Mutations in a minibinder designed against Cingulin

The target was bacterial Cingulin, possibly a single domain of it, with this sequence: MDKKELQKLEDEHNRKLRDLERLKMDLDDDFHKFSRETDNLLEALSYACRDSSFAEIQPYIFEIENNLDNYHQLYKSRIENVLEARHQENKNFHRKLEEKNV

The starting design was a 71-residue minibinder: MDLREALERYASRYPDSPEFRRLVERLARLVEREGPAIARAALILQRAVAEGRTEEEIREIVRELIEEASR

Co-folded model of the target and the binder:
């Protein structure tokens, strides 16, 4: 492999790694934001509904909390996919170097 | 954070929906509304954001909530 071809492979590899890191950071930020928004909503609902019986409000609180839990599981799954994609990119890059006797 | 502010955080994800803003204002001014109706509306809106609903879908959901509140 000539020097120019090797540099092109390295540049593409590094670009893919940077894109995956950006995606991971965006997923982290989105979950953290939604989690904070939901926590704030739950606190606001407790105050706004303070004169209502607990039994009347609790089913809605439970579902809001459940939706956050489901969102958290989705976030974890997406993070796992990003990490697996990074692992596969590293393997693919090393395979390309081996094919070119680098 | 009060209820108006908490709901406005969700509404800011859909800045081109004047219906969503009107719903938030209506919920914030409810003096005759019981807590269960407010909590139900909050759940529906939070779930819609969690599901990644489009602006058109949000507009339709909000329209239905306003109709229910007008009964």
């Amino acid at each position: 492999m000539d020097k120019k071809e090797l540099q092109k492979l390295e540049d593409e590899h590094n670009r893919k790694l940077r894109d995956l890191e950006r995606l991971k950071m965006d997923l982290d930020d989105d979950f953290h934001k939604f989690s904070r928004e939901t926590d704030n909503l739950l606190e606001a609902l407790s105050y706004a509904c303070r004169d209502s019986s607990f039994a009347e409000i609790q089913p809605y609180i439970f579902e809001i909390e459940n939706n956050l839990d489901n969102y958290h599981q989705l976030y974890k799954s997406r993070i796992e996919n990003v990490l697996e994609a990074r692992h596969q990119e590293n393997k693919n890059f090393h395979r390309k170097l081996e094919e070119k006797n680098v | 954070m009060d209820l108006r502010e908490a709901l406005e955080r969700y509404a800011s994800r859909y800045p081109d929906s004047p219906e969503f803003r009107r719903l938030v204002e209506r919920l914030a001014r409810l003096v005759e509304r019981e807590g269960p109706a407010i909590a139900r509306a909050a759940l529906i809106l939070q779930r819609a954001v969690a599901e990644g609903r489009t602006e058109e879908e949000i507009r339709e959901i909000v329209r239905e909530l306003i109709e229910e509140a007008s009964r």

All structures and outcomes were computed rather than measured, so each statement about binding is a prediction drawn from a modeled interface.

Trial 1, Ala6→Arg, was predicted to bind far worse than the starting design. Ala6, in the binder's first helix, had rested against target Leu41, and with arginine there the binder could not be placed reliably. A long, charged side chain probably fitted poorly where a methyl group had met a hydrophobic surface.

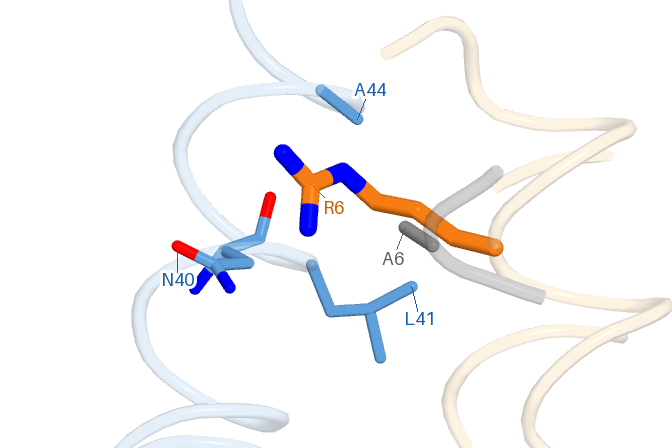
Ala6→Arg near target Asn40, Leu41 and Ala44, with the old side chain in gray, the new one in orange and target residues in blue. The close-ups each come from a single predicted structure, whose polar contacts are dashed; the description keeps to bonds found in a majority of the models.

Trial 2 combined Leu7→Arg/Ala42→Val and gave a large predicted loss. Binder Leu7, in the first helix, had only grazed target Leu41, while Ala42, in the binder's third helix, had sat against target Leu41 and Leu45. No dependable complex emerged. Either the new charge or the branched valine could have been responsible.

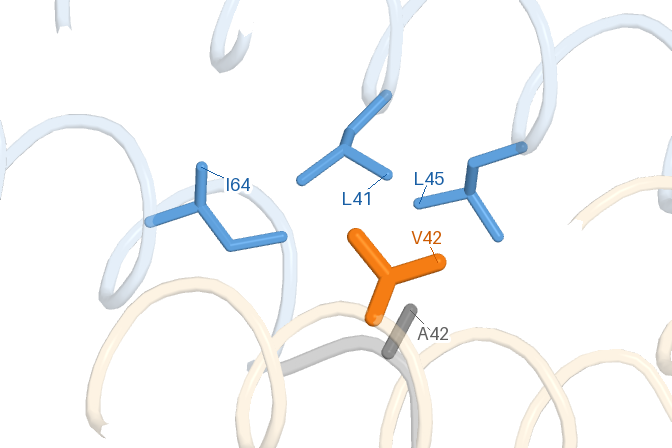
Ala42→Val with target Leu41, Leu45 and Ile64.

In trial 3, Tyr10→Arg was strongly disfavored by the calculation. This first-helix tyrosine had lain against target Phe34, Glu37 and Leu41 and made hydrogen bonds to target Thr38, including its backbone. The variant had no trustworthy placement. Arginine might have paired with the nearby glutamate, but apparently could not replace an aromatic ring and its hydroxyl.

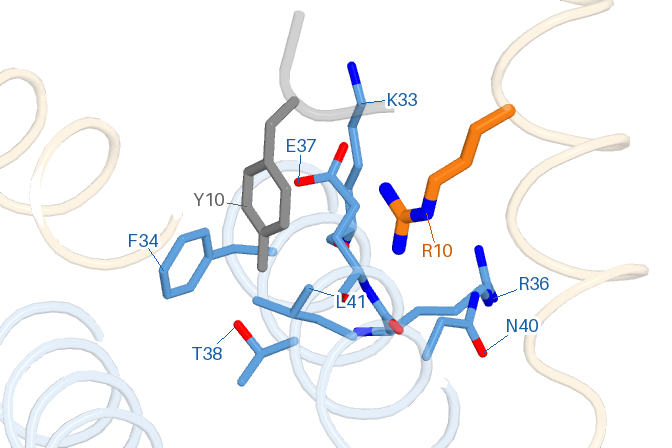
Tyr10→Arg, laid onto the earlier design's pose, with target Phe34, Glu37, Thr38 and Leu41.

Trial 4, Leu3→Ala/Gln46→Lys, underperformed by a wide margin in silico. Binder Leu3, in the first helix, had covered target Ala44, Leu45 and Ala48. Binder Gln46, in the third, had touched target Phe34, Leu41 and Ile64 while hydrogen bonding to target Asn67 and the Ile64 backbone. The variant's position was uncertain. Alanine offers less hydrophobic surface and lysine lacks an amide's ability to accept hydrogen bonds, but the two effects could not be separated.

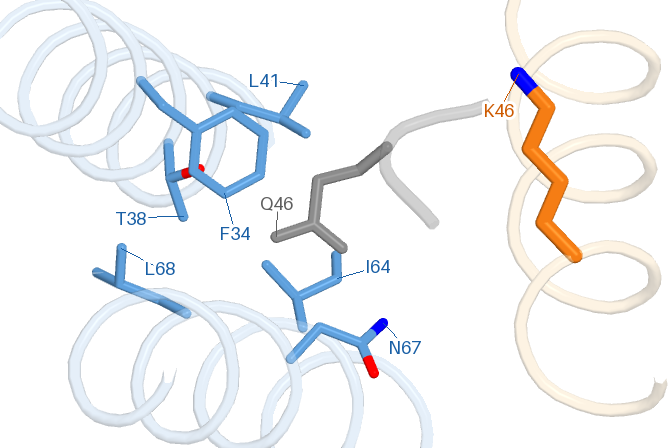
Gln46→Lys, laid onto the earlier design's pose, with target Phe34, Thr38, Ile64 and Asn67.

With Ala42→Leu in trial 5, predicted affinity was much lower. The alanine's fit against target Leu41 and Leu45 gave way to a complex that could not be modeled with confidence. This single mutation suggested that the original binding arrangement left little room at binder position 42, even for a hydrophobic side chain.

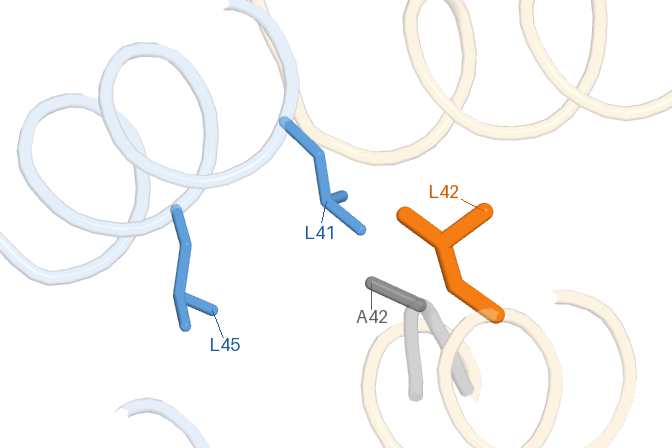
Ala42→Leu with target Leu41 and Leu45.

Trial 6, Gln46→Tyr, produced a large predicted loss. No reliable arrangement was found for the variant. Glutamine had reached past target Phe34 and Leu41 to its hydrogen-bonding partners, and a rigid, bulky ring was probably unable to reproduce that geometry.

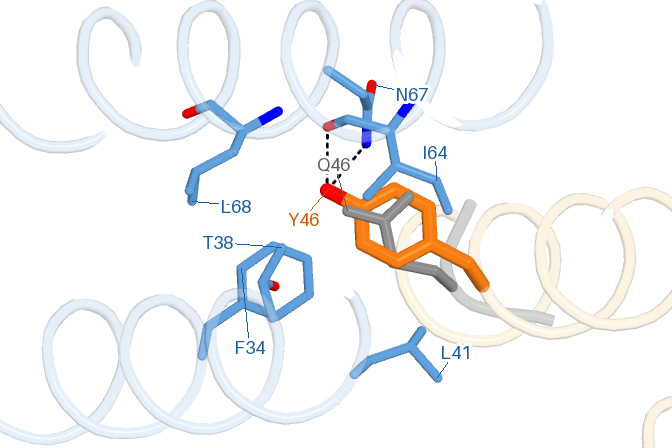
Gln46→Tyr with target Phe34, Leu41, Ile64 and Asn67.

Trial 7 made Gln46→Glu, which was predicted to bind far worse. Although glutamate has nearly the shape of glutamine, the binder's placement again became unreliable. Glutamate cannot donate a hydrogen bond to the backbone carbonyl of target Ile64, and it would bring a charge among hydrophobic residues, so the neutral amide itself seemed to matter.

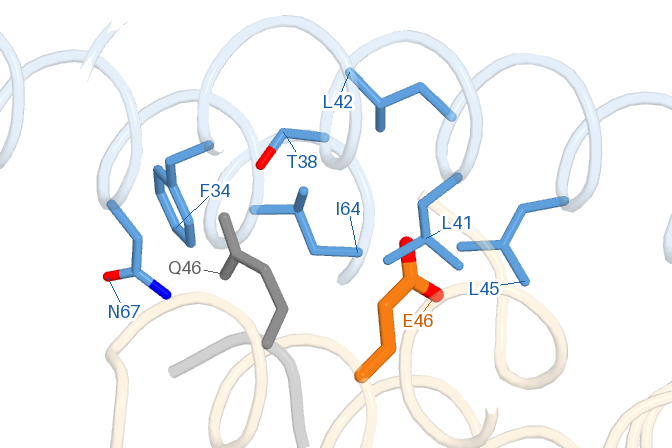
Gln46→Glu, laid onto the earlier design's pose, with target Phe34, Leu41, Ile64 and Asn67.

In trial 8, Gly35→Pro was predicted to bind better than the starting design. Gly35, in the binder's third helix, had made only glancing contact with target Cys49, Ser52 and Ile57, whereas proline settled against Cys49 and Ser52. Its ring probably supplied nonpolar surface that glycine lacked, and may also have steadied the backbone. This variant became the best design so far.

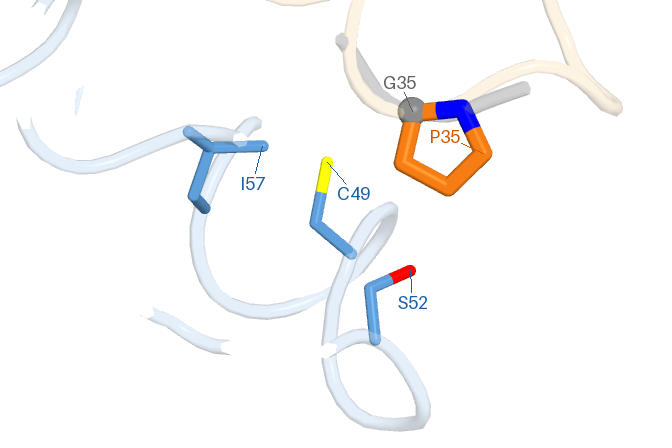
Gly35→Pro with target Cys49, Ser52 and Ile57.

Trial 9 added Ala39→Ile/Ala42→Trp and was disfavored relative to the best design so far. In the binder's third helix, position 39 traded target Ile57 and Tyr60 for Leu45, while position 42 kept target Leu41 but left Leu45 for Asn40 and Ala44. The binder shifted, gaining a backbone hydrogen bond between its Arg13 and target Lys33, packing between its Gln46 and target Asn67, and a salt bridge between its Arg47 and target Glu63. However, binder Met1 left target Asn40, and binder Ala6 and Tyr10 left target Leu41. The added bulk appeared to displace the first helix, and neither mutation was kept.

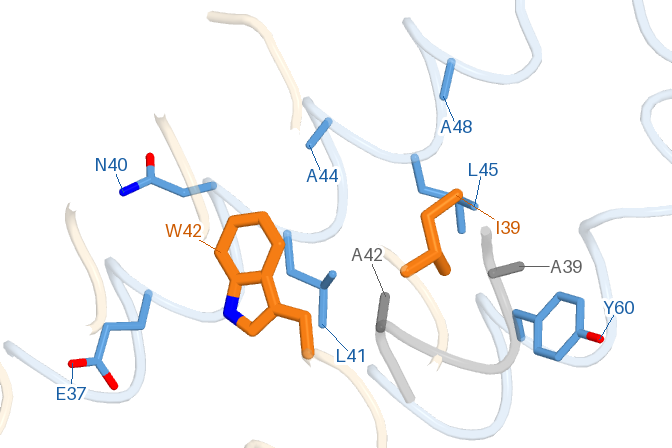
Ala39→Ile/Ala42→Trp with target Asn40, Leu41, Ala44, Leu45 and Tyr60.

Trial 10, Glu8→Arg/Ile38→Ala, gave a predicted gain. Binder position 8, in the first helix, had no lasting contact with the target in either form, and position 38, in the third, only brushed target Leu45 before and after. Binder Ala39 picked up target Leu45 as binder Ala42 lost it, and binder Pro35 lost target Ser52. These small rearrangements did not clearly explain the gain, and neither mutation could be credited alone. Both were carried forward with Pro35.

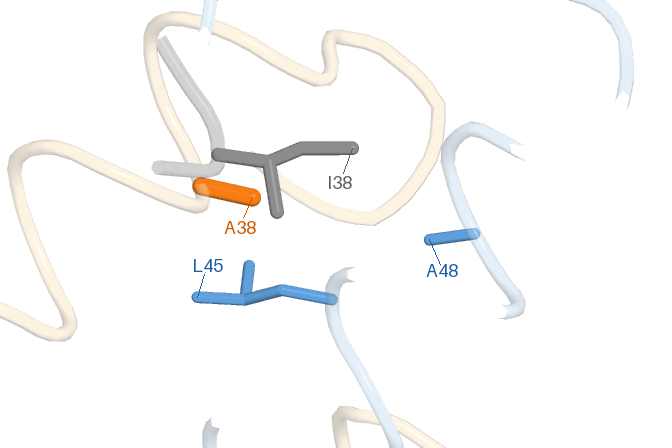
Ile38→Ala with target Leu45 and Ala48.

For Ala39→Ile/Leu43→Pro in trial 11, predicted affinity was far lower than for the best design so far. Binder position 39 kept target Tyr60 but exchanged Leu45 and Ile57 for Cys49. Proline at binder position 43 retained target Glu63 and Ile64 and added Tyr60. Binder Tyr10 gained contact with target Phe34 and a hydrogen bond to the Thr38 backbone, and binder Gln46 leaned against target Asn67. Meanwhile, binder Pro35 and Pro36 lost target Cys49 and Glu56, respectively. A proline well inside the third helix may have distorted it, or isoleucine may have crowded the interface.

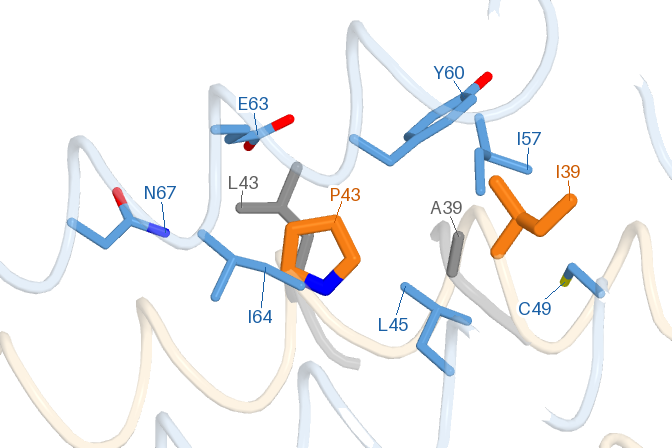
Ala39→Ile/Leu43→Pro with target Leu45, Cys49, Ile57, Tyr60, Glu63 and Ile64.

Trial 12, Pro35→Leu, left predicted binding about the same. Leucine kept proline's contact with target Cys49 and also reached Ala48 and Ile57, yet the broader contact brought no clear benefit. The position seemed to accept either nonpolar side chain, and proline stayed.

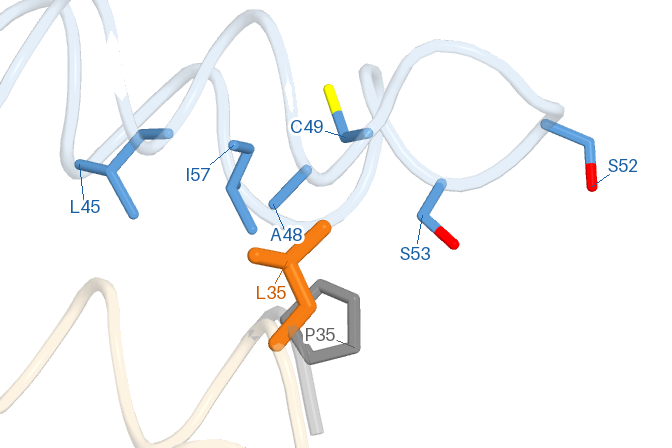
Pro35→Leu with target Ala48, Cys49 and Ile57.

In trial 13, Asp2→Thr made no appreciable difference in silico. Both side chains, in the loop at the binder's N terminus, merely skimmed target Ala44. The charge at this peripheral position probably mattered little, and aspartate was retained.

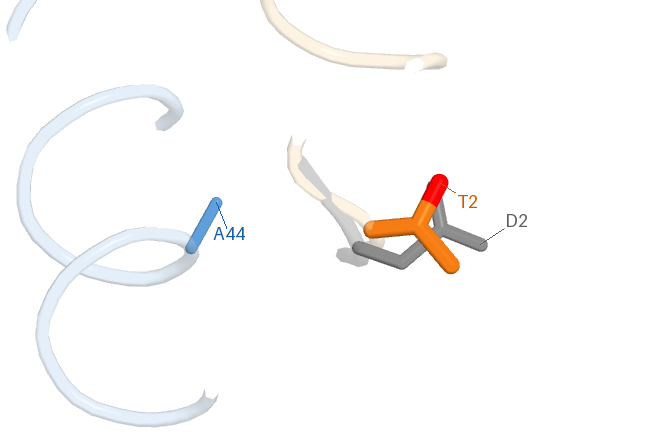
Asp2→Thr with target Ala44.

Trial 14, Tyr10→Glu/Ala39→Pro, was heavily disfavored by the calculation. Binder Tyr10 had been resting against target Glu37 and Leu41, and binder Ala39 against target Leu45, Ile57 and Tyr60. The variant could not be positioned with any assurance. Glutamate may have been repelled by target Glu37, and proline may have disturbed the third helix, but neither was tested alone.

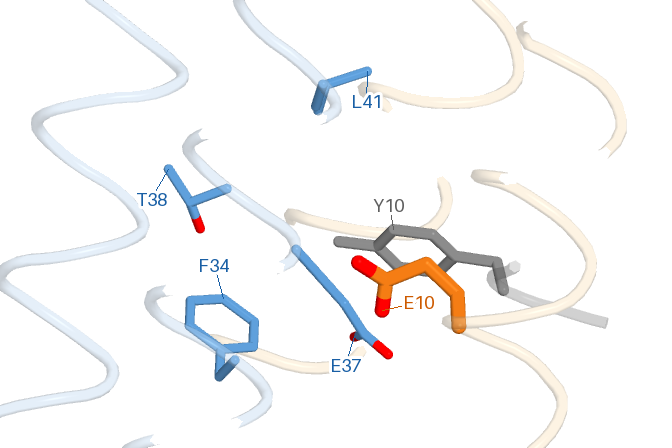
Tyr10→Glu with target Phe34, Glu37, Thr38 and Leu41.

Trial 15 applied Gln46→Tyr to the best design so far, and the result was a large predicted loss. By then the glutamine was hydrogen bonding to target Thr38 as well as Asn67 and the Ile64 backbone, still flanked by target Phe34 and Leu41. As in trial 6, tyrosine yielded no credible complex, suggesting that the intervening mutations had not made this site more tolerant.

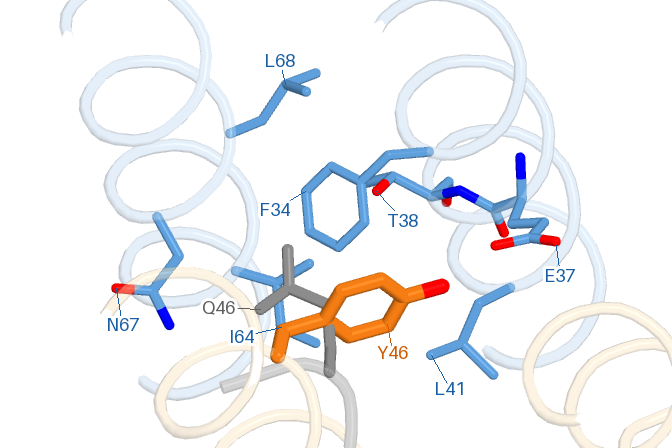
Gln46→Tyr with target Phe34, Thr38, Leu41, Ile64 and Asn67.

Trial 16, Leu3→Val, outperformed the best design so far in silico. Valine lay against target Ala44 just as leucine had, and binder Arg13 lost a salt bridge to target Asp30. The contacts did not account for the gain, although they showed that the shorter side chain could reach the same partner. The mutation was kept.

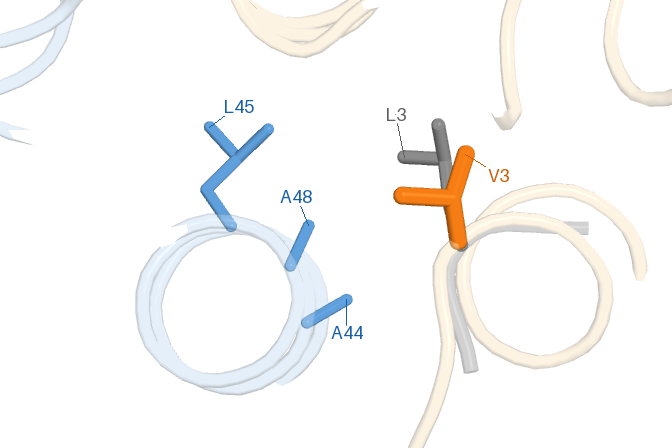
Leu3→Val with target Ala44, Leu45 and Ala48.

The best design overall carried Leu3→Val/Glu8→Arg/Gly35→Pro/Ile38→Ala. It had a confidently modeled interface and was predicted to bind far better than the starting design. Its sequence was: MDVREALRRYASRYPDSPEFRRLVERLARLVEREPPAAARAALILQRAVAEGRTEEEIREIVRELIEEASR

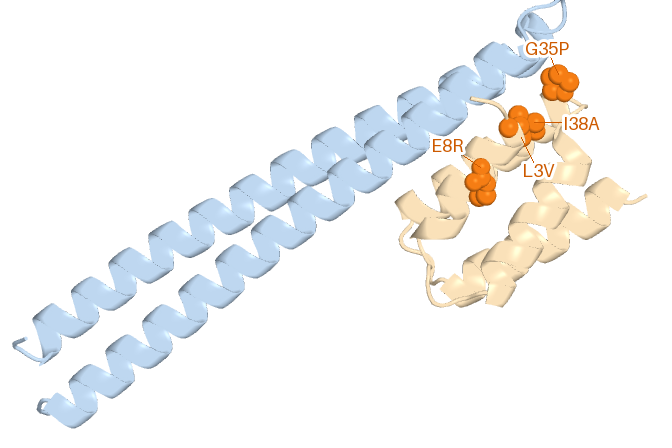
The whole final complex, with the target in pale blue, the binder in pale orange and side chains that differ from the start as orange spheres.

Against this target, the predictions favored a binder whose third helix carried most of the interface along a largely hydrophobic helical surface. The clearest preference was for glutamine at binder position 46, where a neutral amide could hydrogen bond to target Thr38, Asn67 and the Ile64 backbone. Alanine was favored at binder positions 6 and 42, facing target Leu41. It also seemed suited to position 39, facing target Leu45, Ile57 and Tyr60, though that position was changed only in paired mutations. Binder Leu43 met target Tyr60, Glu63 and Ile64. Binder Val49 and Ala50 covered target Phe34, and binder Arg13 paired with target Glu37, but these were never varied.

Toward the edge of the interface, the calculation favored a nonpolar residue, proline or leucine, at binder position 35 beside target Cys49, and valine over leucine at position 3 beside target Ala44. Binder Arg8 and Ala38 were supported only as a pair. Keeping binder Tyr10 was preferred to the charged replacements tried, even though it was not among the final model's main contacts. The predictions argued against charge at binder positions 6, 10 and 46, against an aromatic ring at 46, and against extra bulk at 42. With less certainty, they also disfavored bulk at 39 and proline within the third helix at 39 or 43.